# A minibinder on the helical face of a DUF4878 protein

The starting design is a helical minibinder of 77 residues, set against a DUF4878 domain-containing protein from Hymenobacter.

Target sequence: MMTKCACVVMLVLLGHAFPSFGQAPSPQETEVAQAWHRLLKQLETGSLAASKELMTDTAFASLMQGVKPTAYGEALRRFAVLYQQEPLRVRLLSPTEAALEVGRLDLEAGYYPSGFRIEYRAGKWQLVAYYPSK

Starting binder sequence: MTKEEELRQAGERLMELLLAFIYKGSPIFPIVRFLSNYTLDEIREIFRLAAEHAETEEERRKLQALKDYLMRLYARQ

Modelled complex:
Amino acid sequence: MMTKCACVVMLVLLGHAFPSFGQAPSPQETEVAQAWHRLLKQLETGSLAASKELMTDTAFASLMQGVKPTAYGEALRRFAVLYQQEPLRVRLLSPTEAALEVGRLDLEAGYYPSGFRIEYRAGKWQLVAYYPSK
Amino acid sequence: MTKEEELRQAGERLMELLLAFIYKGSPIFPIVRFLSNYTLDEIREIFRLAAEHAETEEERRKLQALKDYLMRLYARQ
């Protein structure tokens, strides 16, 4: 059932429109954005142990698809560098779940934002999904 | 498989990923993580080899733009 079809709900990469630039985030959206930036800072270290604590095994496997185990640290660092300065849009799905859209849309360059989902589990936010296309 | 053969196959793979980026709305990270398997010198060679698979001037231009962007991004490391 579409609960907000006439009001245009702010949507993330999962087929919904981005929030308007400059909207003030709620306290919970701010908490999620801070958790995302903490995750990126940890990934930039390239530490597998620290990185795996910040995501599910499924999310890790999805992110590292096609990466040799010896290159996991480099791929994690490059992921963090790629996204740490990109625009972040947060859509709260529930008190414990958020969809993220990271990066700008640049159709001339063929650039599309990346989609992620994070969930609050065991006292912290964890990355639980990465959406490589659409 | 020799390193040279591996880099040629990587060039083909990079071109496939670029086409997904250009035409299928794929995000850029799949390209970034694929290239994480290689050194910077190997990455430069992979881009050179990928250009052999470009079929249009638009594809060549976008491949060059991607190379320029990623080499700047990695140089800040």

Every structure and every effect on binding described here is computed, not measured.

The binder's helix 2 lies across the site. Its Phe29 sits in a pocket lined by target Leu63, Phe79, Leu82, Tyr83 and Tyr130, while its Arg33 and Asn37 hydrogen-bond to the target backbone between Ser62 and Lys68. From helix 4, binder Tyr69, Leu73 and Tyr74 rest on the target helix bearing Arg78, Val81 and Leu82. Helix 1 reaches the edges, where binder Glu6 pairs with target Lys68 and binder Phe21 meets the target loop around Tyr111.

Each trial applies its edits to the running best and is compared with it.

## The rim and helix 2

Trial 1 makes F21Y/S26E/Q77M, which is predicted to boost binding. At the binder's C-terminus, Gln77 touches only target Val81, whereas Met77 also lies along target Arg77 and Arg78. A flexible, nonpolar methionine suits the hydrocarbon stems of arginines. In the loop before helix 2, Ser26 grazes target Tyr112, and its replacement Glu26 settles on target Ser133. Binder Tyr21 has no lasting contact in this model. Better coverage of the rim may explain the gain, though no edit can be credited alone. This variant becomes the running best.

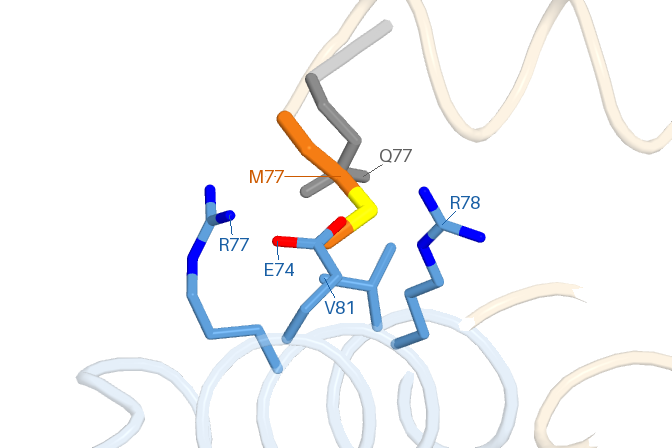
Q77M beside target Arg77, Arg78 and Val81, with the old side chain gray, the new one orange and target residues blue. Throughout, dashed lines are the polar contacts of just the one model drawn; the text follows the consensus of the predictions, so the two can differ.

Trial 2, L18F/R33P, is predicted to diminish binding. Binder Arg33 hydrogen-bonds to the backbone of target Ser62, Leu63 and Gln65, but Pro33 only brushes target Leu63 and Val67. Proline has no hydrogen-bond donor and tends to strain a helix. Binder position 18 stays off the target with either residue, making the proline the likelier cause.

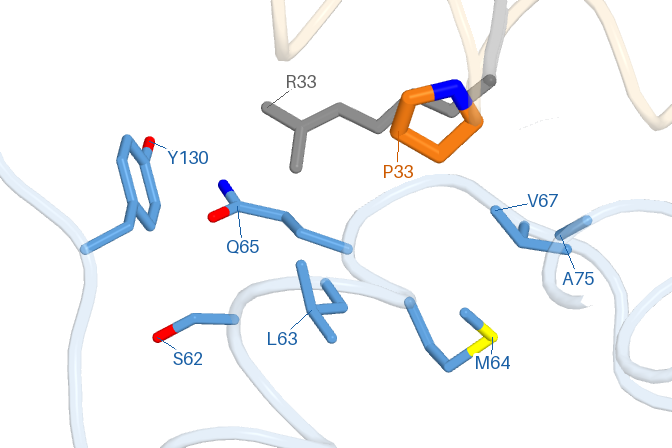
R33P beside target Ser62, Leu63, Gln65 and Val67.

In trial 3, F29M/R33A/Y74D is predicted to diminish binding greatly. Binder Met29 touches target Phe79 and Tyr130 but gives up the ring's contacts with Leu63, Leu82 and Tyr83. Binder Ala33 cannot make the arginine's hydrogen bonds. Binder Asp74 replaces tyrosine packing on target Arg78 with a salt bridge, yet also brings its negative charge near target Glu74. Any of these changes could contribute.

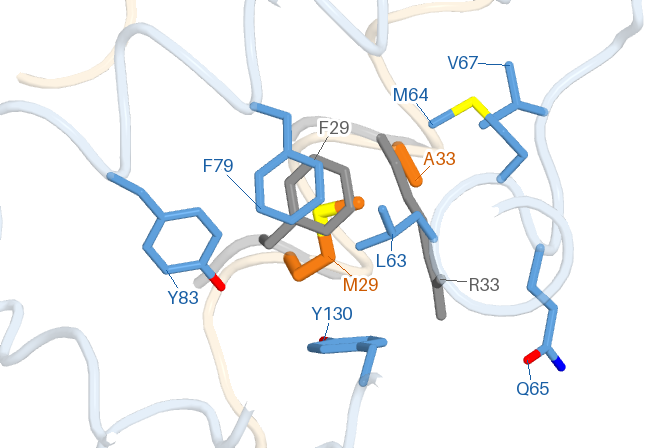
F29M and R33A among target Leu63, Gln65, Phe79, Tyr83 and Tyr130.

Trial 4 introduces P30N/L35W, and the prediction is a boost in binding. Binder Pro30 hardly reaches target Tyr130, whereas Asn30 hydrogen-bonds to it, giving the edge of the pocket a polar partner. Binder Trp35 lies against target Arg78, in place of the backbone hydrogen bond made by Leu35. Nearby, binder Phe29 adds contacts with target Met64 and Ala75, suggesting a better-seated helix. Both edits are carried forward.

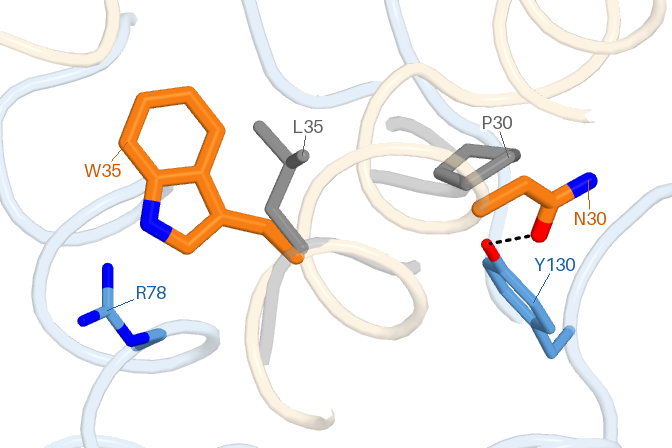
P30N and L35W with target Tyr130 and Arg78.

With Y21Q/R33T, trial 5 is predicted to diminish binding sharply. In the running best, binder Tyr21 now rests on target Gly110, Tyr111 and Tyr112 and bonds to the Tyr112 backbone; Gln21 merely skims Gly110. Binder Thr33 keeps a hydrogen bond to the backbone of target Leu63 but loses those to Ser62 and Gln65, as might be expected of a short side chain. The whole binder shifts.

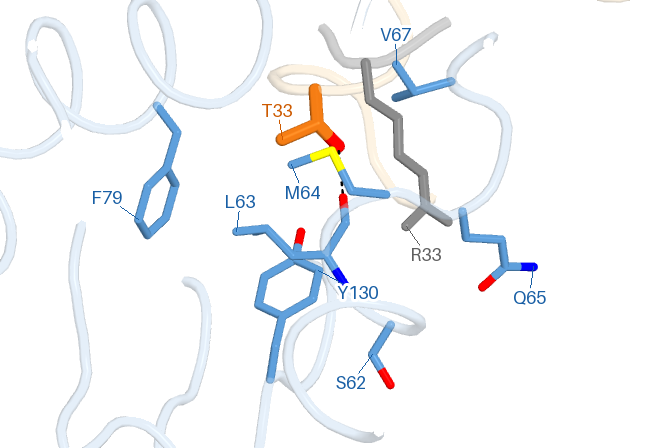
R33T next to target Ser62, Leu63, Gln65 and Val67.

Trial 6 combines E6R/R33K/L73A, and predicted binding is much diminished. Binder Lys33 bonds to the same target backbone positions as arginine, so those bonds do not ensure a good result. Binder Arg6 replaces an acid with a positive charge near target Lys68. Binder Ala73 makes a backbone hydrogen bond with target Gln85 but loses the leucine's packing on Val81 and Leu82. Repulsion and lost nonpolar contact are both plausible costs.

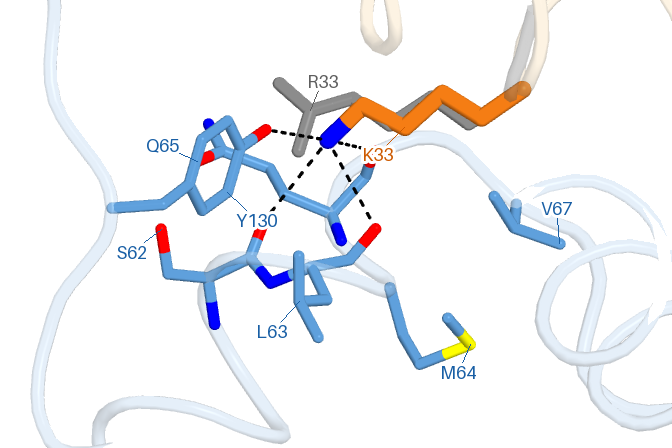
R33K alongside target Ser62, Leu63, Gln65 and Val67.

The pair F29V/S36V in trial 7 is predicted to diminish binding greatly. Binder Phe29 spans the pocket from target Leu63 to Tyr130, but the smaller Val29 reaches only Phe79. Binder Val36 adds target Val67 and Arg78 to the serine's contact with Ala75. The binder moves, and its Asn30 loses the bond to target Tyr130. Extra contact farther along the helix apparently cannot offset an underfilled pocket.

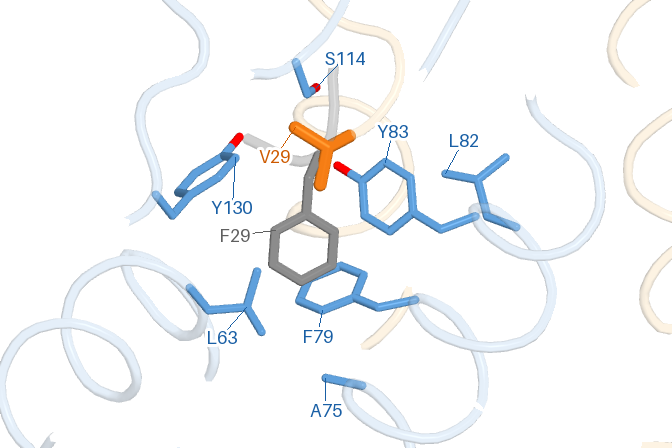
F29V among target Leu63, Phe79, Leu82, Tyr83 and Tyr130.

## The flanks at helices 1 and 4

Trial 8 makes I22T/L73F, which is predicted to diminish binding by a wide margin. Binder position 22 only grazes target Tyr112, before and after. Binder Leu73 covers target Val81 and Leu82, while Phe73 keeps just Leu82. The binder shifts, and its Ile28 and Phe29 both come off target Leu82. The rigid ring may alter how the helices meet, although Thr22 could also disturb the binder's own packing.

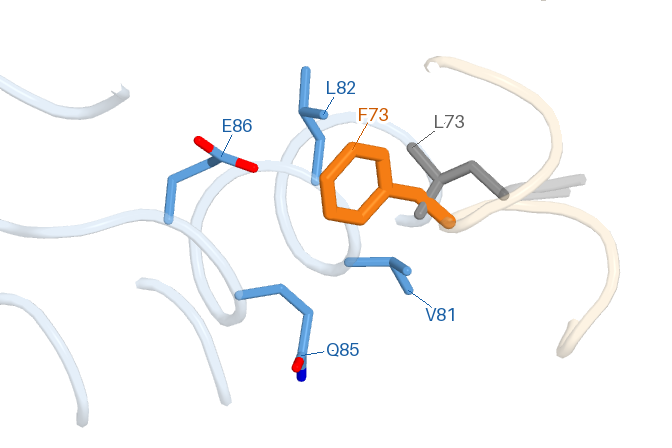
L73F facing target Val81, Leu82, Gln85 and Glu86.

For trial 9, Y21R/E26L/Y74R, the prediction is strongly diminished binding. Binder Tyr74 lies on target Arg78 and Val81 and bonds to the Arg78 backbone; Arg74 instead sets one positive charge beside another. Binder Arg21 still engages target Gly110 and Tyr111 but loses Tyr112, and binder Leu26 gains contact with target Ser133. Repulsion at target Arg78 is a reasonable explanation, though it is not tested alone.

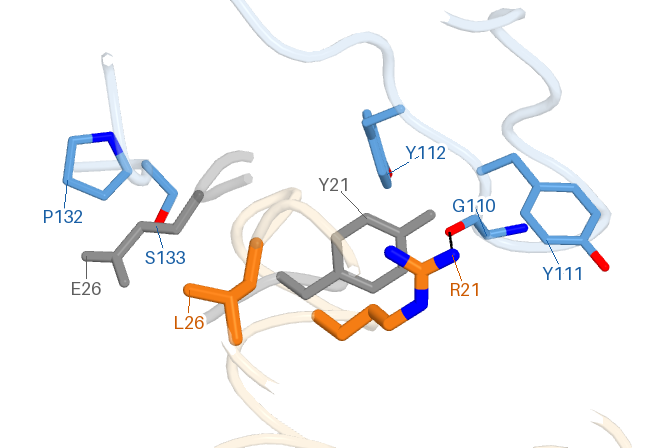
Y21R and E26L near target Gly110, Tyr111, Tyr112, Pro132 and Ser133.

Trial 10, Y21M/W35L, is predicted to boost binding. Binder position 35 returns to leucine, trading tryptophan packing for the backbone hydrogen bond with target Arg78. Binder Met21 only skims the target loop that Tyr21 holds, so the local contacts do not readily explain the gain. Elsewhere, binder Glu6 forms a salt bridge with target Lys68, and binder Glu26 and Pro27 meet target Ser133 and Ser114, respectively. This is the new running best, with Asn30 retained from trial 4.

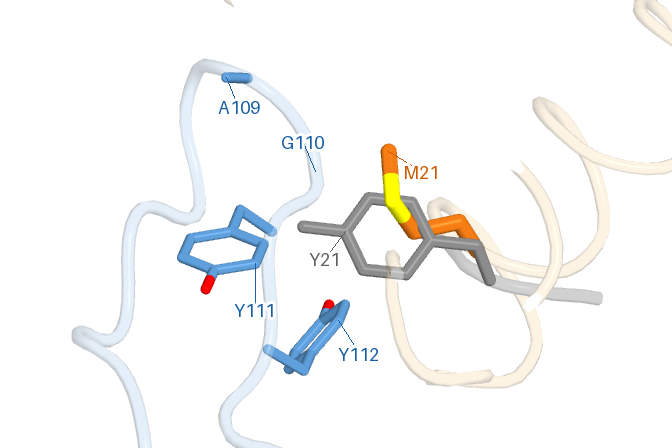
Y21M by target Ala109, Gly110, Tyr111 and Tyr112.

In trial 11, L35F/Y69G is predicted to diminish binding severely. Binder Phe35 preserves the backbone bond with target Arg78, but binder Gly69 has no side chain to replace the tyrosine on target Leu82. Glycine also favors a helix poorly, so the loss may reflect both an uncovered nonpolar patch and a less stable helix 4.

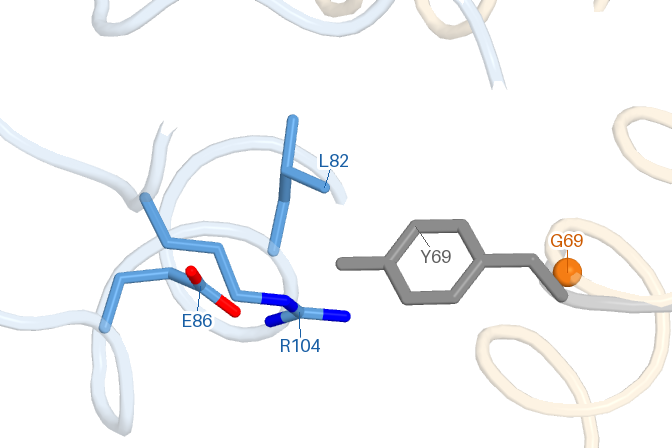
Y69G with target Leu82, Glu86 and Arg104.

## The pocket at target Phe79 and its surroundings

Trial 12 brings M21L/F29S, and predicted binding diminishes steeply. Binder Leu21 makes firmer contact with target Tyr111 than methionine does. Binder Ser29 touches target Phe79 and hydrogen-bonds to Tyr130, but leaves Leu63, Met64, Leu82 and Tyr83 without the ring. A hydroxyl bond seems a poor exchange for so much buried nonpolar surface.

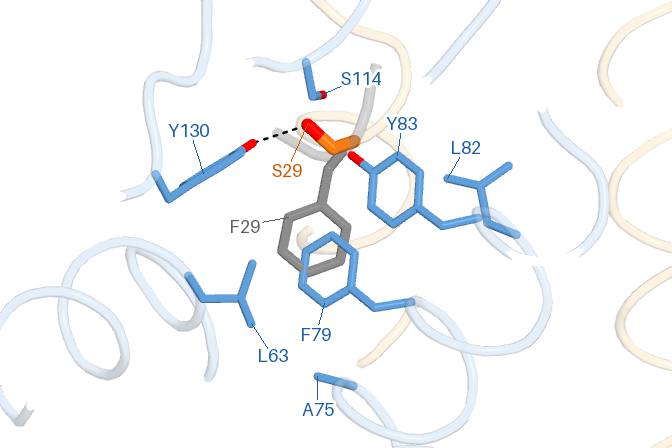
F29S among target Leu63, Phe79, Leu82, Tyr83 and Tyr130.

The edits of trial 13, E26G/F29W/M77Q, are predicted to diminish binding. Binder Trp29 keeps most of the phenylalanine's contacts and adds a hydrogen bond to the backbone of target Leu63, so the modelled pocket accepts a larger ring. However, binder Gly26 loses target Ser133, and binder Gln77 exchanges the methionine's broad packing for a hydrogen bond to target Arg77. The cost could lie at the rim as easily as in the pocket.

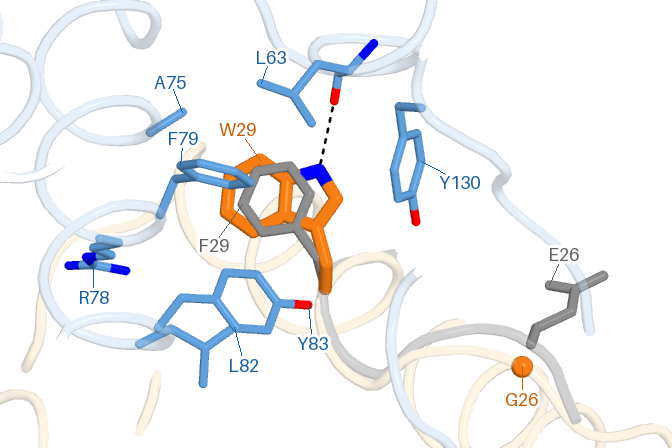
F29W and E26G, shown with target Leu63, Phe79, Leu82, Tyr83 and Tyr130.

Trial 14 makes L40F/L73V and is predicted to leave binding essentially unchanged. Binder Val73 covers target Val81 and Leu82 as leucine does, suggesting that a smaller aliphatic group can serve here. On helix 3, binder Phe40 leans on target Arg78, which Leu40 scarcely reaches, but the pair brings no net benefit. The running best remains that of trial 10.

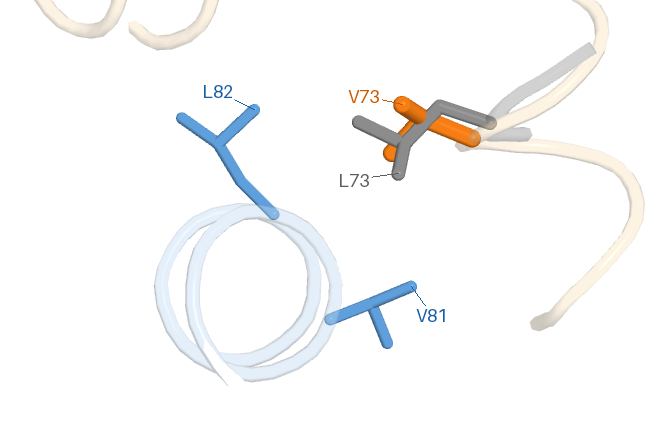
L73V against target Val81 and Leu82.

With F29T/L73F, trial 15 is predicted to diminish binding greatly. Binder Thr29 touches target Phe79 and Tyr83 and bonds to Tyr130, but loses Leu63, Met64 and Leu82. This time binder Phe73 retains target Val81 and Leu82 and adds Gln85, which points toward the pocket as the larger problem. Still, binder Ile28 leaves target Leu82, as it does in trial 8.

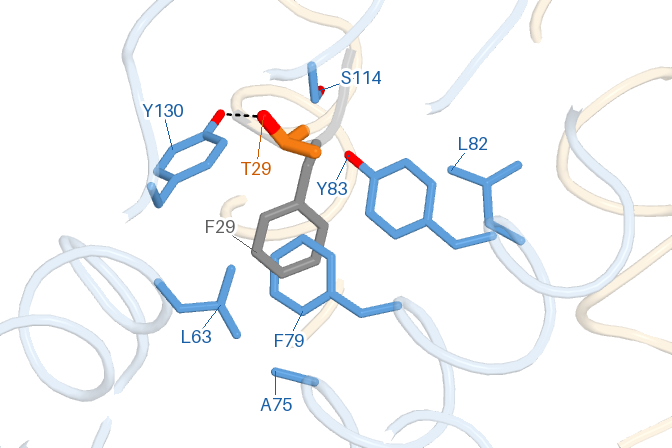
F29T surrounded by target Leu63, Phe79, Leu82, Tyr83 and Tyr130.

Trial 16, E6Y/E26R/F29R, is predicted to diminish binding sharply. The variant cannot be placed reliably on the target, so its contacts are unknown. The edits remove the acid paired with target Lys68, the glutamate on target Ser133 and the ring in the pocket. Burying a charged arginine among nonpolar side chains would probably be costly.

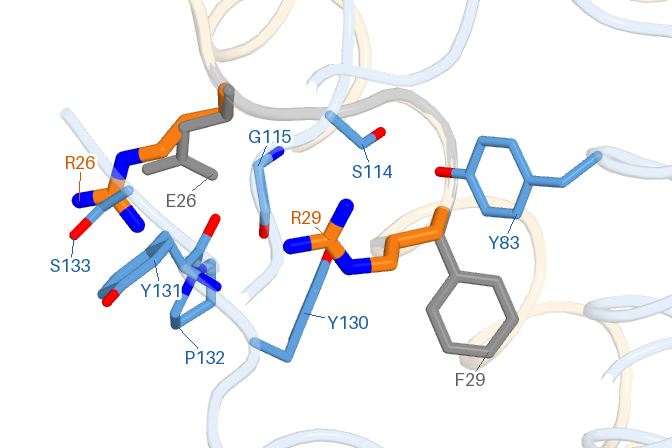
F29R and E26R, laid onto the earlier design's pose, near target Tyr83, Ser114, Tyr130 and Ser133.

For I28L/F29L/N37L in trial 17, the prediction is greatly diminished binding. No trustworthy bound arrangement emerges, leaving only the old contacts to reason from. Binder Ile28 rests on target Leu82, next to the pocket that binder Phe29 fills. Binder Asn37 hydrogen-bonds to the backbone of target Gly66 and Lys68, which a leucine side chain cannot do.

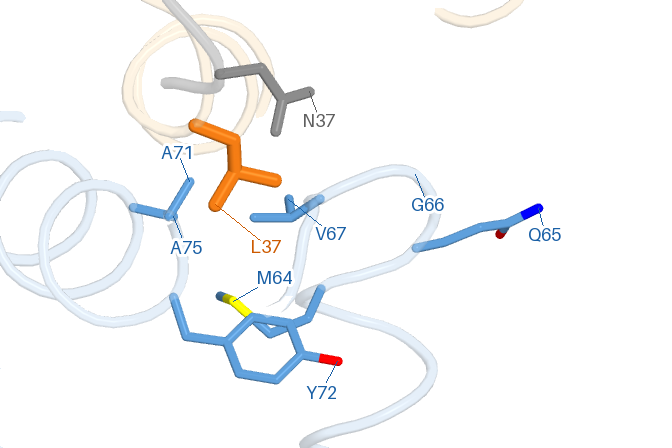
N37L, laid onto the earlier design's pose, near target Gln65, Gly66, Val67 and Ala71.

Trial 18 pairs P27V/F29I, and predicted binding is diminished by a large amount. Binder Val27 keeps the proline's contacts with target Ser114, Tyr130 and Pro132. Binder Ile29 reaches only target Phe79 and Tyr130, and binder Arg33 loses its bond to target Leu63. Isoleucine is thoroughly hydrophobic, so the pocket appears to ask for size and a flat shape as well.

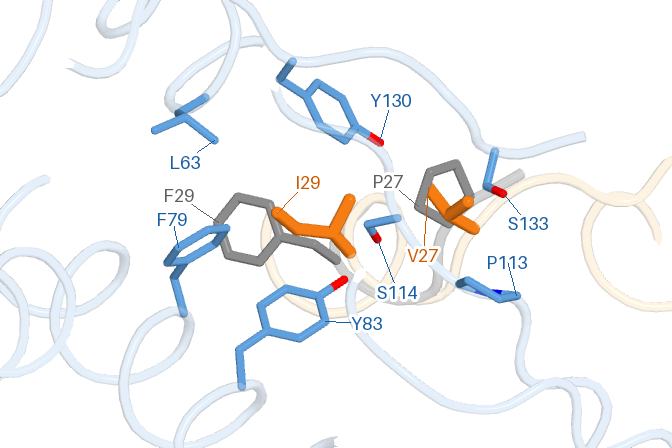
F29I and P27V with target Leu63, Phe79, Tyr83, Ser114 and Tyr130.

In trial 19, M21E/K62R/L73E is predicted to diminish binding strongly. Binder position 21 remains in glancing contact with the target loop, and binder Arg62 bonds to the backbone of target Ala109 where Lys62 bonds to that of Glu108. Binder Glu73 loses target Leu82 and only grazes Val81. A carboxylate is poorly matched to this nonpolar patch and is the most evident suspect.

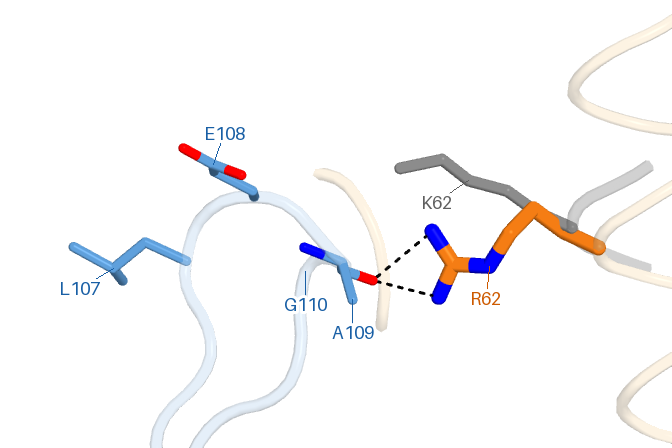
K62R beside target Leu107, Glu108, Ala109 and Gly110.

## The interface as a whole

The best design overall comes from trial 10. It differs from the start by F21M/S26E/P30N/Q77M and is predicted to bind far better.

Final binder sequence: MTKEEELRQAGERLMELLLAMIYKGEPIFNIVRFLSNYTLDEIREIFRLAAEHAETEEERRKLQALKDYLMRLYARM

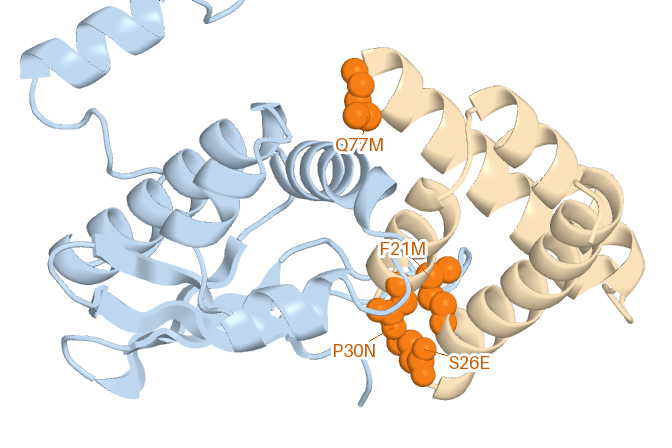
The final complex, with the target pale blue, the binder pale orange and the side chains that differ from the start as orange spheres.

The predictions favor a large aromatic side chain at binder position 29, preferably phenylalanine, filling the pocket around target Phe79. Every variant that replaces it fares worse, and the tryptophan variant least so, although all carry other edits too. Beside it, the favored design holds the exposed target backbone with binder Arg33 and Asn37, and offers target Tyr130 a hydrogen bond from binder Asn30.

Along the target helix bearing Arg78, Val81 and Leu82, the predictions favor uncharged packing: tyrosines at binder positions 69 and 74, leucine or possibly valine at 73, and methionine at 77. Binder Met21 and Glu26 belong to the best combination, but their separate contributions are unresolved.

The changes to avoid, on these predictions, are nonaromatic residues at binder position 29, short side chains or proline at 33, glycine at 69, and alanine, glutamate or probably phenylalanine at 73. Positive charges facing target Lys68 or Arg78 also accompany large predicted losses.